User: The target is a putative bacterial 3-methyladenine DNA glycosylase: MRKLLRPFYERDTVLVAKELLGKYLVHHDGLEEKIGRIVEVEAYLGQHDLACHSSKGLTKRTKVMFGPAGYAYVYLIYGMYYCMNVVTEKEGIGSAVLIRALEPIKNIQDRTQGPGLLSKAMRIDSKLNHRDLLSNDFYIAEPNSPTDFTIIEKPRIGVHYAKEWANELLRFYIKDNPYISKT

The starting design is a 64-residue minibinder: MRRRRGGESPAERRRVRREFERLVRERKRRGIPPDEPVDELMDMFDTEELRDIVDFNLKKLRRQ

The two are predicted to dock like this:
Amino acid sequence: MRKLLRPFYERDTVLVAKELLGKYLVHHDGLEEKIGRIVEVEAYLGQHDLACHSSKGLTKRTKVMFGPAGYAYVYLIYGMYYCMNVVTEKEGIGSAVLIRALEPIKNIQDRTQGPGLLSKAMRIDSKLNHRDLLSNDFYIAEPNSPTDFTIIEKPRIGVHYAKEWANELLRFYIKDNPYISKT
Amino acid sequence: MRRRRGGESPAERRRVRREFERLVRERKRRGIPPDEPVDELMDMFDTEELRDIVDFNLKKLRRQ
């Protein structure tokens, strides 16, 4: 498999989101290498997107979103579960892709059908916040033999508070994959 | 592949949702805004995991 480099992430967020489908998320946690195939994602388009964390401006939490593309943005929800995001586009935009579900590929024994579940299964926590995805132990890669699939486009989940942005088709997943969190 | 575990009955899901909404109200009363919307979490987690989140956070609030 081939590690994705900075130019891949430095593109339009919707394009990056769709192209992340079928790629491998890789994390060597110090004990073993864990690999999941990305099968569901959501695009968050930056400050004008009311569902995006960066719409609240530059904060300690959102600082990584405004940095260079290809960095991980990892945040904790209700003290128990982490969500994994990939920063996209040029520095200053504040856009990212949320990884919502994985298909297990290597050394994954826990459930992966949801953003908090996959983070737990992959051993992703706050130590990986602001990590460069060009790292040797935490990165995304193209598989050697990628498969063809159909992409389904849907509204993002749980963003009704974002007014008209809630209707945008910014959730993408691999059609008929059994590891999708929600169809 | 893996199915949702026990506790997925509509009645149980409605009960845990109400418990989660109570947690959100208590956090708001104490000036703690919710991190993520309840609807998103109901779609991400099964009933057992949602109960764990609620119990963990209620216990945390009692320590304040």
């Amino acid at each position: 498999m081939r590690k994705l480099l900075r130019p891949f992430y430095e593109r339009d967020t919707v394009l990056v989101a769709k192209e992340l489908l079928g790629k491998y998320l890789v994390h060597h946690d110090g004990l073993e290498e864990k690999i999941g195939r990305i099968v569901e994602v959501e695009a968050y388009l930056g400050q004008h997107d009311l569902a995006c964390h960066s719409s609240k401006g530059l904060t300690k939490r959102t600082k990584v979103m405004f940095g260079p593309a290809g960095y991980a943005y990892v945040y904790l929800i209700y003290g128990m579960y982490y969500c994994m995001n990939v920063v996209t586009e040029k520095e200053g935009i504040g856009s990212a892709v949320l990884i919502r579900a994985l298909e297990p590929i290597k050394n994954i024994q826990d459930r992966t059908q949801g953003p908090g579940l996959l983070s737990k299964a992959m051993r992703i926590d706050s130590k990986l916040n602001h990590r460069d995805l060009l790292s040797n132990d935490f990165y995304i890669a193209e598989p050697n033999s990628p498969t063809d699939f159909t992409i389904i486009e849907k509204p993002r989940i749980g963003v009704h508070y974002a007014k008209e942005w809630a209707n945008e088709l910014l959730r993408f997943y691999i059609k008929d994959n059994p590891y999708i969190s929600k169809t | 592949m893996r199915r949702r575990r026990g506790g997925e009955s509509p009645a149980e899901r409605r009960r845990v949702r109400r418990e989660f909404e109570r947690l959100v109200r208590e956090r708001k009363r104490r000036g703690i805004p919710p991190d993520e919307p309840v609807d998103e979490l109901m779609d991400m987690f099964d009933t057992e995991e949602l109960r764990d989140i609620v119990d963990f956070n209620l216990k945390k609030l009692r320590r304040q």

How does it sit on the target?

Expert: All structures and changes in binding here are computed, not measured. The binder gathers around a target loop containing Y78. Binder F20, R27, L41 and I53 lie against that tyrosine, while binder D35 and N57 hydrogen-bond to its backbone. Nearby, binder F45 meets target I77 and Y81, binder F56 covers target G79 and M80, and binder E36 forms a salt bridge with target R61.

User: Binder D43, in helix 2, grazes target I157. Does D43->W outperform the starting design at binding?

Expert: No, it is predicted to underperform. No reliable pose emerges, so the tryptophan's contacts are unknown. Its large ring may need more room than this spot offers. The start remains the working design.

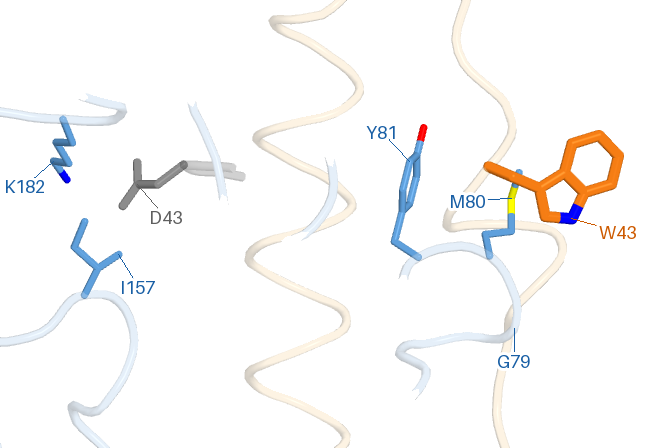
D43->W overlaid on the earlier pose, with the old side chain gray, the new one orange, and target residues, including I157 and K182, blue. Only one of the repeated predictions is pictured each time, with dashes for its possible hydrogen bonds; the text follows the consensus of the predictions, so the two can differ.

User: Binder F56, in helix 3, rests on target G79 and M80. Is binding enhanced by F56->H?

Expert: No, predicted binding is essentially unaltered. Histidine stays against target M80 and hydrogen-bonds to the backbone of target G79. The polar contact may offset the loss of some nonpolar surface. The working design keeps F56.

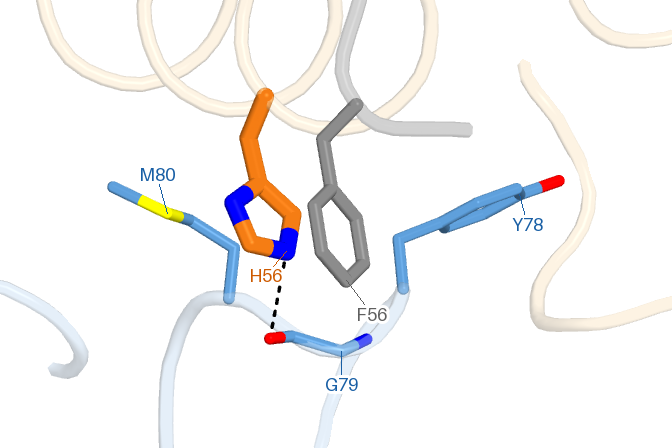
F56->H beside target Y78, G79 and M80.

User: Take P37->L + D43->S + F45->E. Binder P37, in a loop, has no lasting contact, D43 brushes target I157, and F45, in another loop, lies against target I77 and Y81. Would this design lose grip on the target?

Expert: Yes, its grip is expected to loosen, and it cannot be placed with confidence. Putting a carboxylate where phenylalanine met hydrophobic side chains is a plausible cause, although the three substitutions cannot be separated. None is kept.

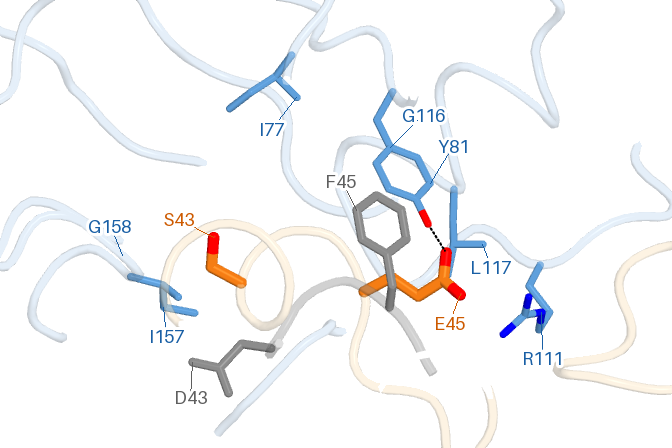
D43->S + F45->E with nearby target residues, including I77, Y81 and I157.

User: Binder D39, in helix 2, has no regular partner on the target. Does D39->E bind better than the working design?

Expert: No, they are predicted to perform alike. The glutamate just reaches target G158, and elsewhere binder E49 settles against target Y81 and L117. These additions bring no clear benefit, and keeping the same charge at a peripheral position probably changes little. D39 stays.

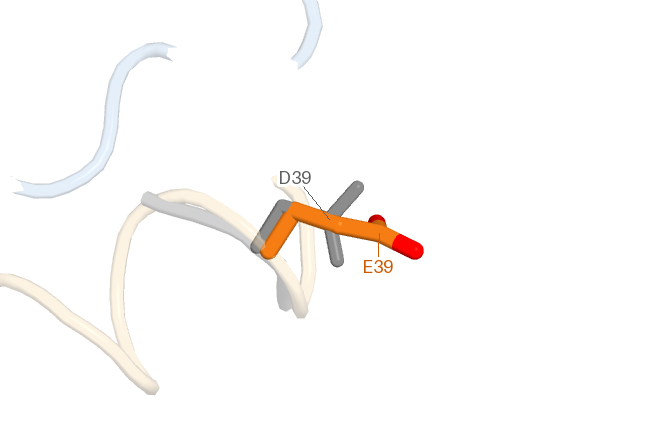
D39->E with the old binder overlaid on the new pose and no target residue near enough to draw.

User: In D35->E + D43->G + N57->Q, binder loop residue D35 and helix 3 residue N57 both start out touching target Y78 and bonding to its backbone, while D43 skims target I157. Is binding enhanced?

Expert: Yes, predicted binding is enhanced, and this becomes the working design. Binder E35 and Q57 preserve those contacts with longer side chains. Binder G43 lightly meets target R100, I157 and K182, and binder E49 gains contact with target L117. Removing the side chain at 43 might let helix 2 sit closer, but no single substitution can take the credit.

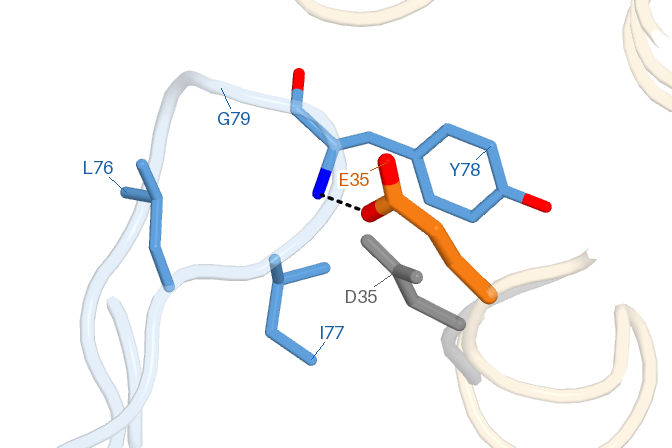
D35->E beside target L76, I77, Y78 and G79.

User: Binder F20, in helix 1, leans on target Y78. If F20->W were made, would the design lose grip?

Expert: Yes, its modelled grip loosens. Tryptophan still meets target Y78, and binder L41 even picks up contact with target I77, so the contacts do not explain the decline. The larger ring may fit less comfortably among the binder residues surrounding the tyrosine. F20 stays.

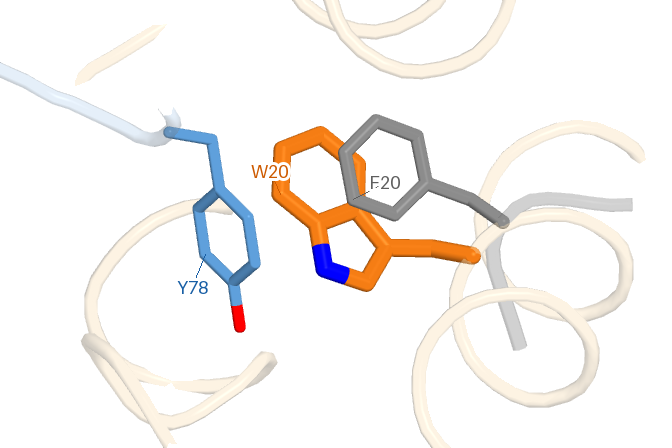
F20->W next to target Y78.

User: Consider R5->P + F20->Y + E49->D. Binder loop residue R5 has no persistent contact, F20 touches target Y78, and E49, in helix 3, lies along target Y81 and L117. Does this outperform the working design?

Expert: No, it is predicted to bind far worse, with no dependable pose. Aspartate shortens the reach at 49, tyrosine adds a hydroxyl to a packing ring, and proline restricts the backbone. Any of these could contribute, and all are dropped.

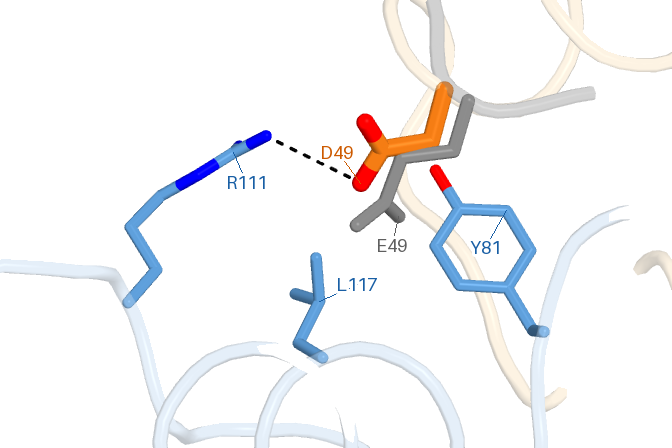
E49->D near target Y81, R111 and L117.

User: Is binding enhanced by E49->F alone, replacing the glutamate that lies against target Y81 and L117?

Expert: No, computed binding is greatly diminished, and the binder's placement is uncertain. Tyrosine and leucine might seem good neighbours for phenylalanine, but a rigid ring may not fit where a slim, flexible chain with a polar tip does. The working design is unchanged.

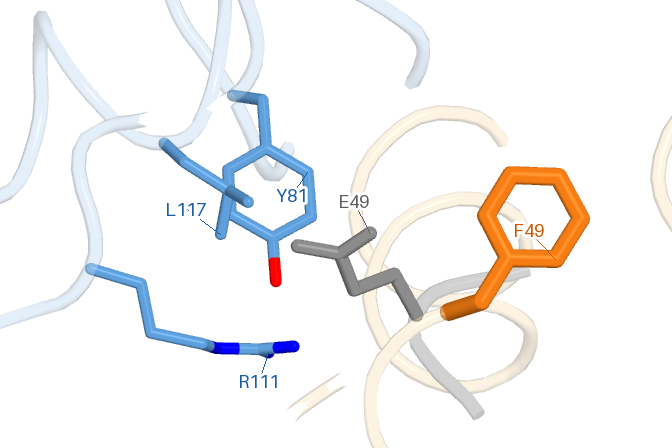
E49->F overlaid on the earlier pose, with target Y81, R111 and L117.

User: Binder M44, in helix 2, sits against target C83 in the working design. Would M44->D loosen its grip?

Expert: Yes, the predicted grip loosens sharply, leaving no trustworthy pose. Methionine offers a long, adaptable nonpolar chain. Aspartate probably loses that packing and brings a charge that is costly to shield from water. M44 is retained.

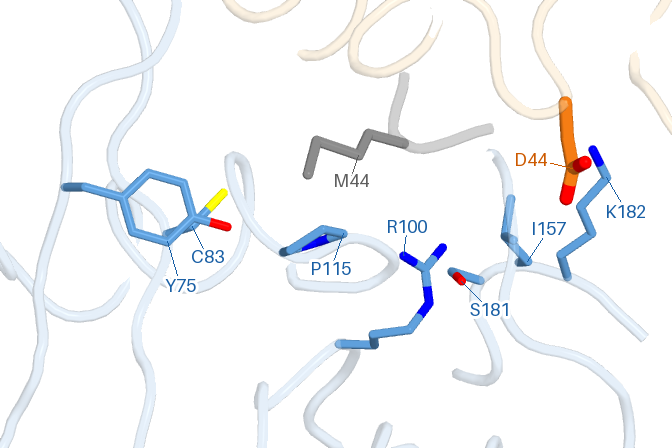
M44->D overlaid on the earlier pose, with target residues including Y75, C83, R100 and P115.

User: Binder D52, in helix 3, contacts target M80. Does D52->M outperform the working design at binding?

Expert: No, it is predicted to underperform by a wide margin. There is no reliable pose, and the old contact offers little explanation. Perhaps the short, charged aspartate suits a partly exposed edge or supports the binder's own fold. D52 stays.

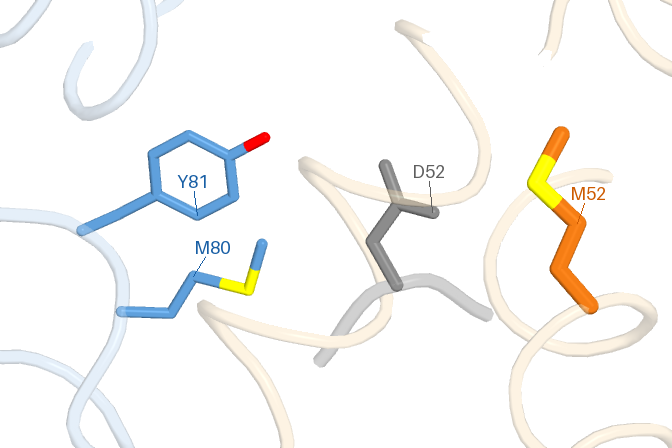
D52->M overlaid on the earlier pose, beside target M80 and Y81.

User: Binder E35 touches target Y78 and hydrogen-bonds to its backbone. Does E35->W enhance binding?

Expert: No, modelled binding is diminished. Tryptophan still lies against target Y78, but the hydrogen bond disappears, and binder R27 loses its contact with that tyrosine. Both aspartate and glutamate can accept a bond from a backbone NH, which ring packing apparently does not replace. E35 is kept.

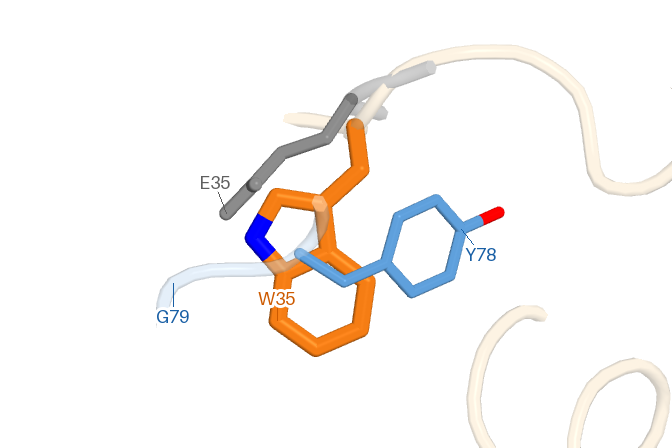
E35->W with the old binder overlaid on the new pose, beside target Y78 and G79.

User: Back at binder E49, alongside target Y81 and L117, would E49->Y make the design lose grip?

Expert: Yes, its grip is expected to loosen greatly, and no convincing pose appears. Tyrosine fares like phenylalanine despite its hydroxyl, which suggests that the ring's bulk or shape is the trouble. The substitution is discarded.

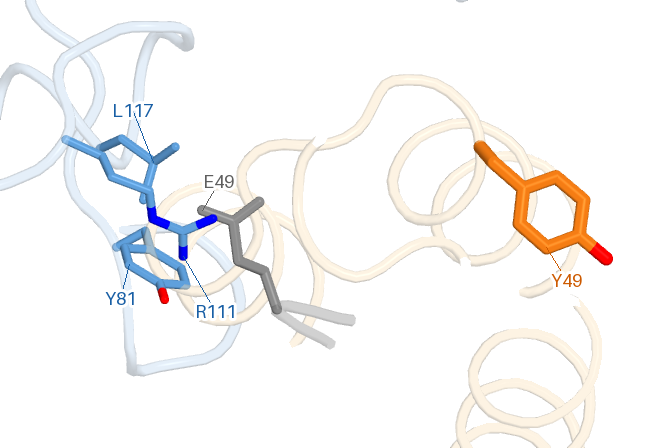
E49->Y overlaid on the earlier pose, near target Y81, R111 and L117.

User: Does E49->Q, at that same contact with target Y81 and L117, outperform the working design?

Expert: Yes, it is predicted to bind better, and Q49 joins the working design. Glutamine touches the same two target residues, so the contacts alone do not explain the gain. It keeps glutamate's length and polarity without the charge, which may make it easier to tuck against these largely nonpolar neighbours.

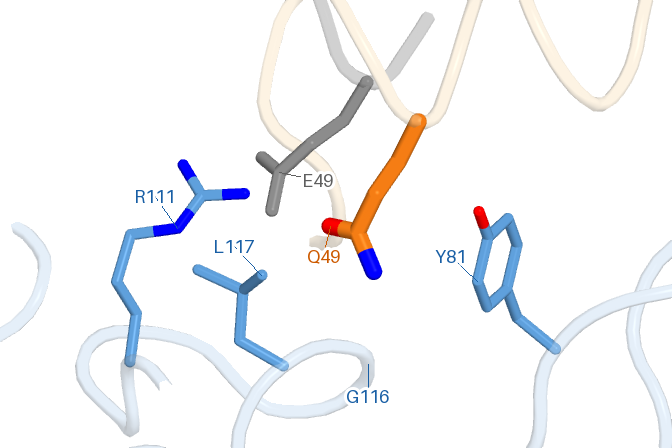
E49->Q with target Y81, R111, G116 and L117.

User: Binder E40, in helix 2, shares a backbone-to-backbone hydrogen bond with target G158. Is binding enhanced by E40->H?

Expert: Yes, computed binding is enhanced, so H40 is carried forward. The backbone bond survives, and histidine both nestles against and hydrogen-bonds to target Y44 and Y161. Elsewhere, the backbone of binder E35 gains bonds to target R61 and Y78, and binder E36 bonds to target H53. Binder M44 and D52 lose contact with target P115 and M80, respectively. The likely advantage is that a small polar ring can engage both the rings and the hydroxyls of the tyrosines.

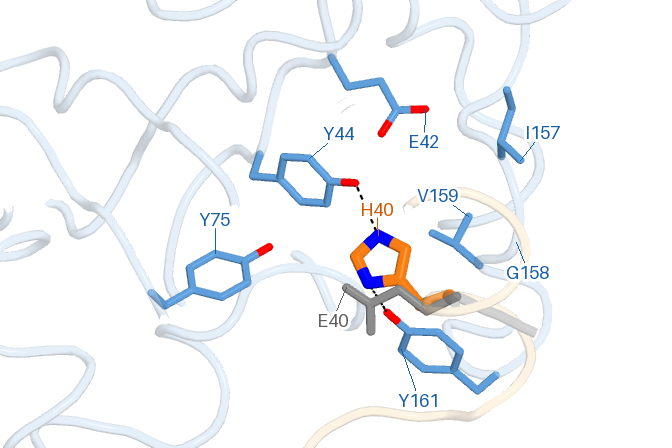
E40->H among target residues including Y44, G158 and Y161.

User: Take R3->T + D39->Y + Q49->N. Binder loop residue R3 has no stable contact, and D39 now rests on target G158. Binder Q49 meets target Y81, G116 and L117 and bonds to the G116 backbone. Would this design lose grip?

Expert: Yes, its predicted grip is much looser, with no credible pose. Asparagine may be too short to preserve glutamine's contacts, or tyrosine may crowd the target loop around G158. Their effects cannot be told apart, and none of the three substitutions is kept.

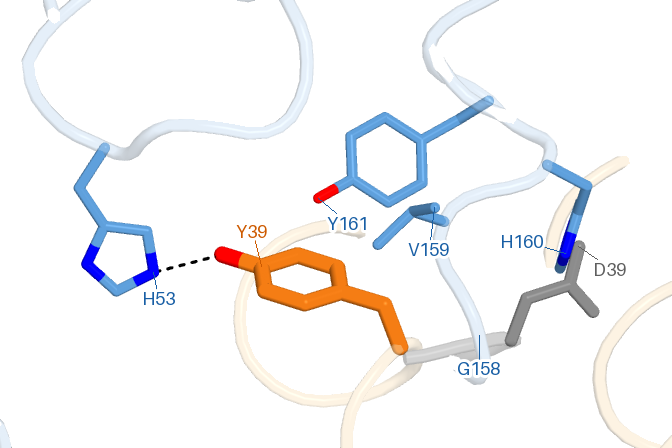
D39->Y near target H53, G158, V159, H160 and Y161.

User: Which design comes out best overall?

Expert: The one carrying D35->E + E40->H + D43->G + E49->Q + N57->Q. It is predicted to bind far better than the start, with a confidently modelled interface.

Its sequence is: MRRRRGGESPAERRRVRREFERLVRERKRRGIPPEEPVDHLMGMFDTEQLRDIVDFQLKKLRRQ

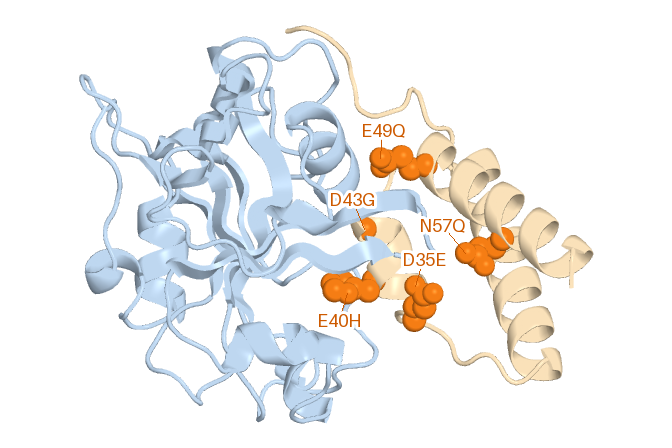
The whole final complex, with the target pale blue, the binder pale orange, and side chains that differ from the start as orange spheres.

User: What does this target want from a binder?

Expert: The predictions favor surrounding target Y78 with packing side chains from binder F20, R27, L41 and I53, while polar groups at binder 35 and 57 bond to its backbone. Next to that, they favor hydrophobic residues at binder 44 and 45, with methionine against target Y75 and C83 and phenylalanine against target I77 and Y81, though F45 is never varied alone.

The clearest predicted gains come from neutral, flexible glutamine at binder 49, along target Y81, G116 and L117, and histidine at binder 40, against target Y44 and Y161. Glycine at binder 43 belongs to a favorable combination, but its own share is unknown. Salt bridges complete the modelled interface, from binder E36 to target R61 and from binder D46 and E48 to target R111.

On the binder, histidine at 56 and glutamate at 39 appear tolerated. The predictions disfavor tryptophan at 20, 35 or 43, and strongly disfavor phenylalanine or tyrosine at 49, aspartate at 44 and methionine at 52. Overall, they favor matching each site's reach and hydrogen bonding over adding hydrophobic bulk.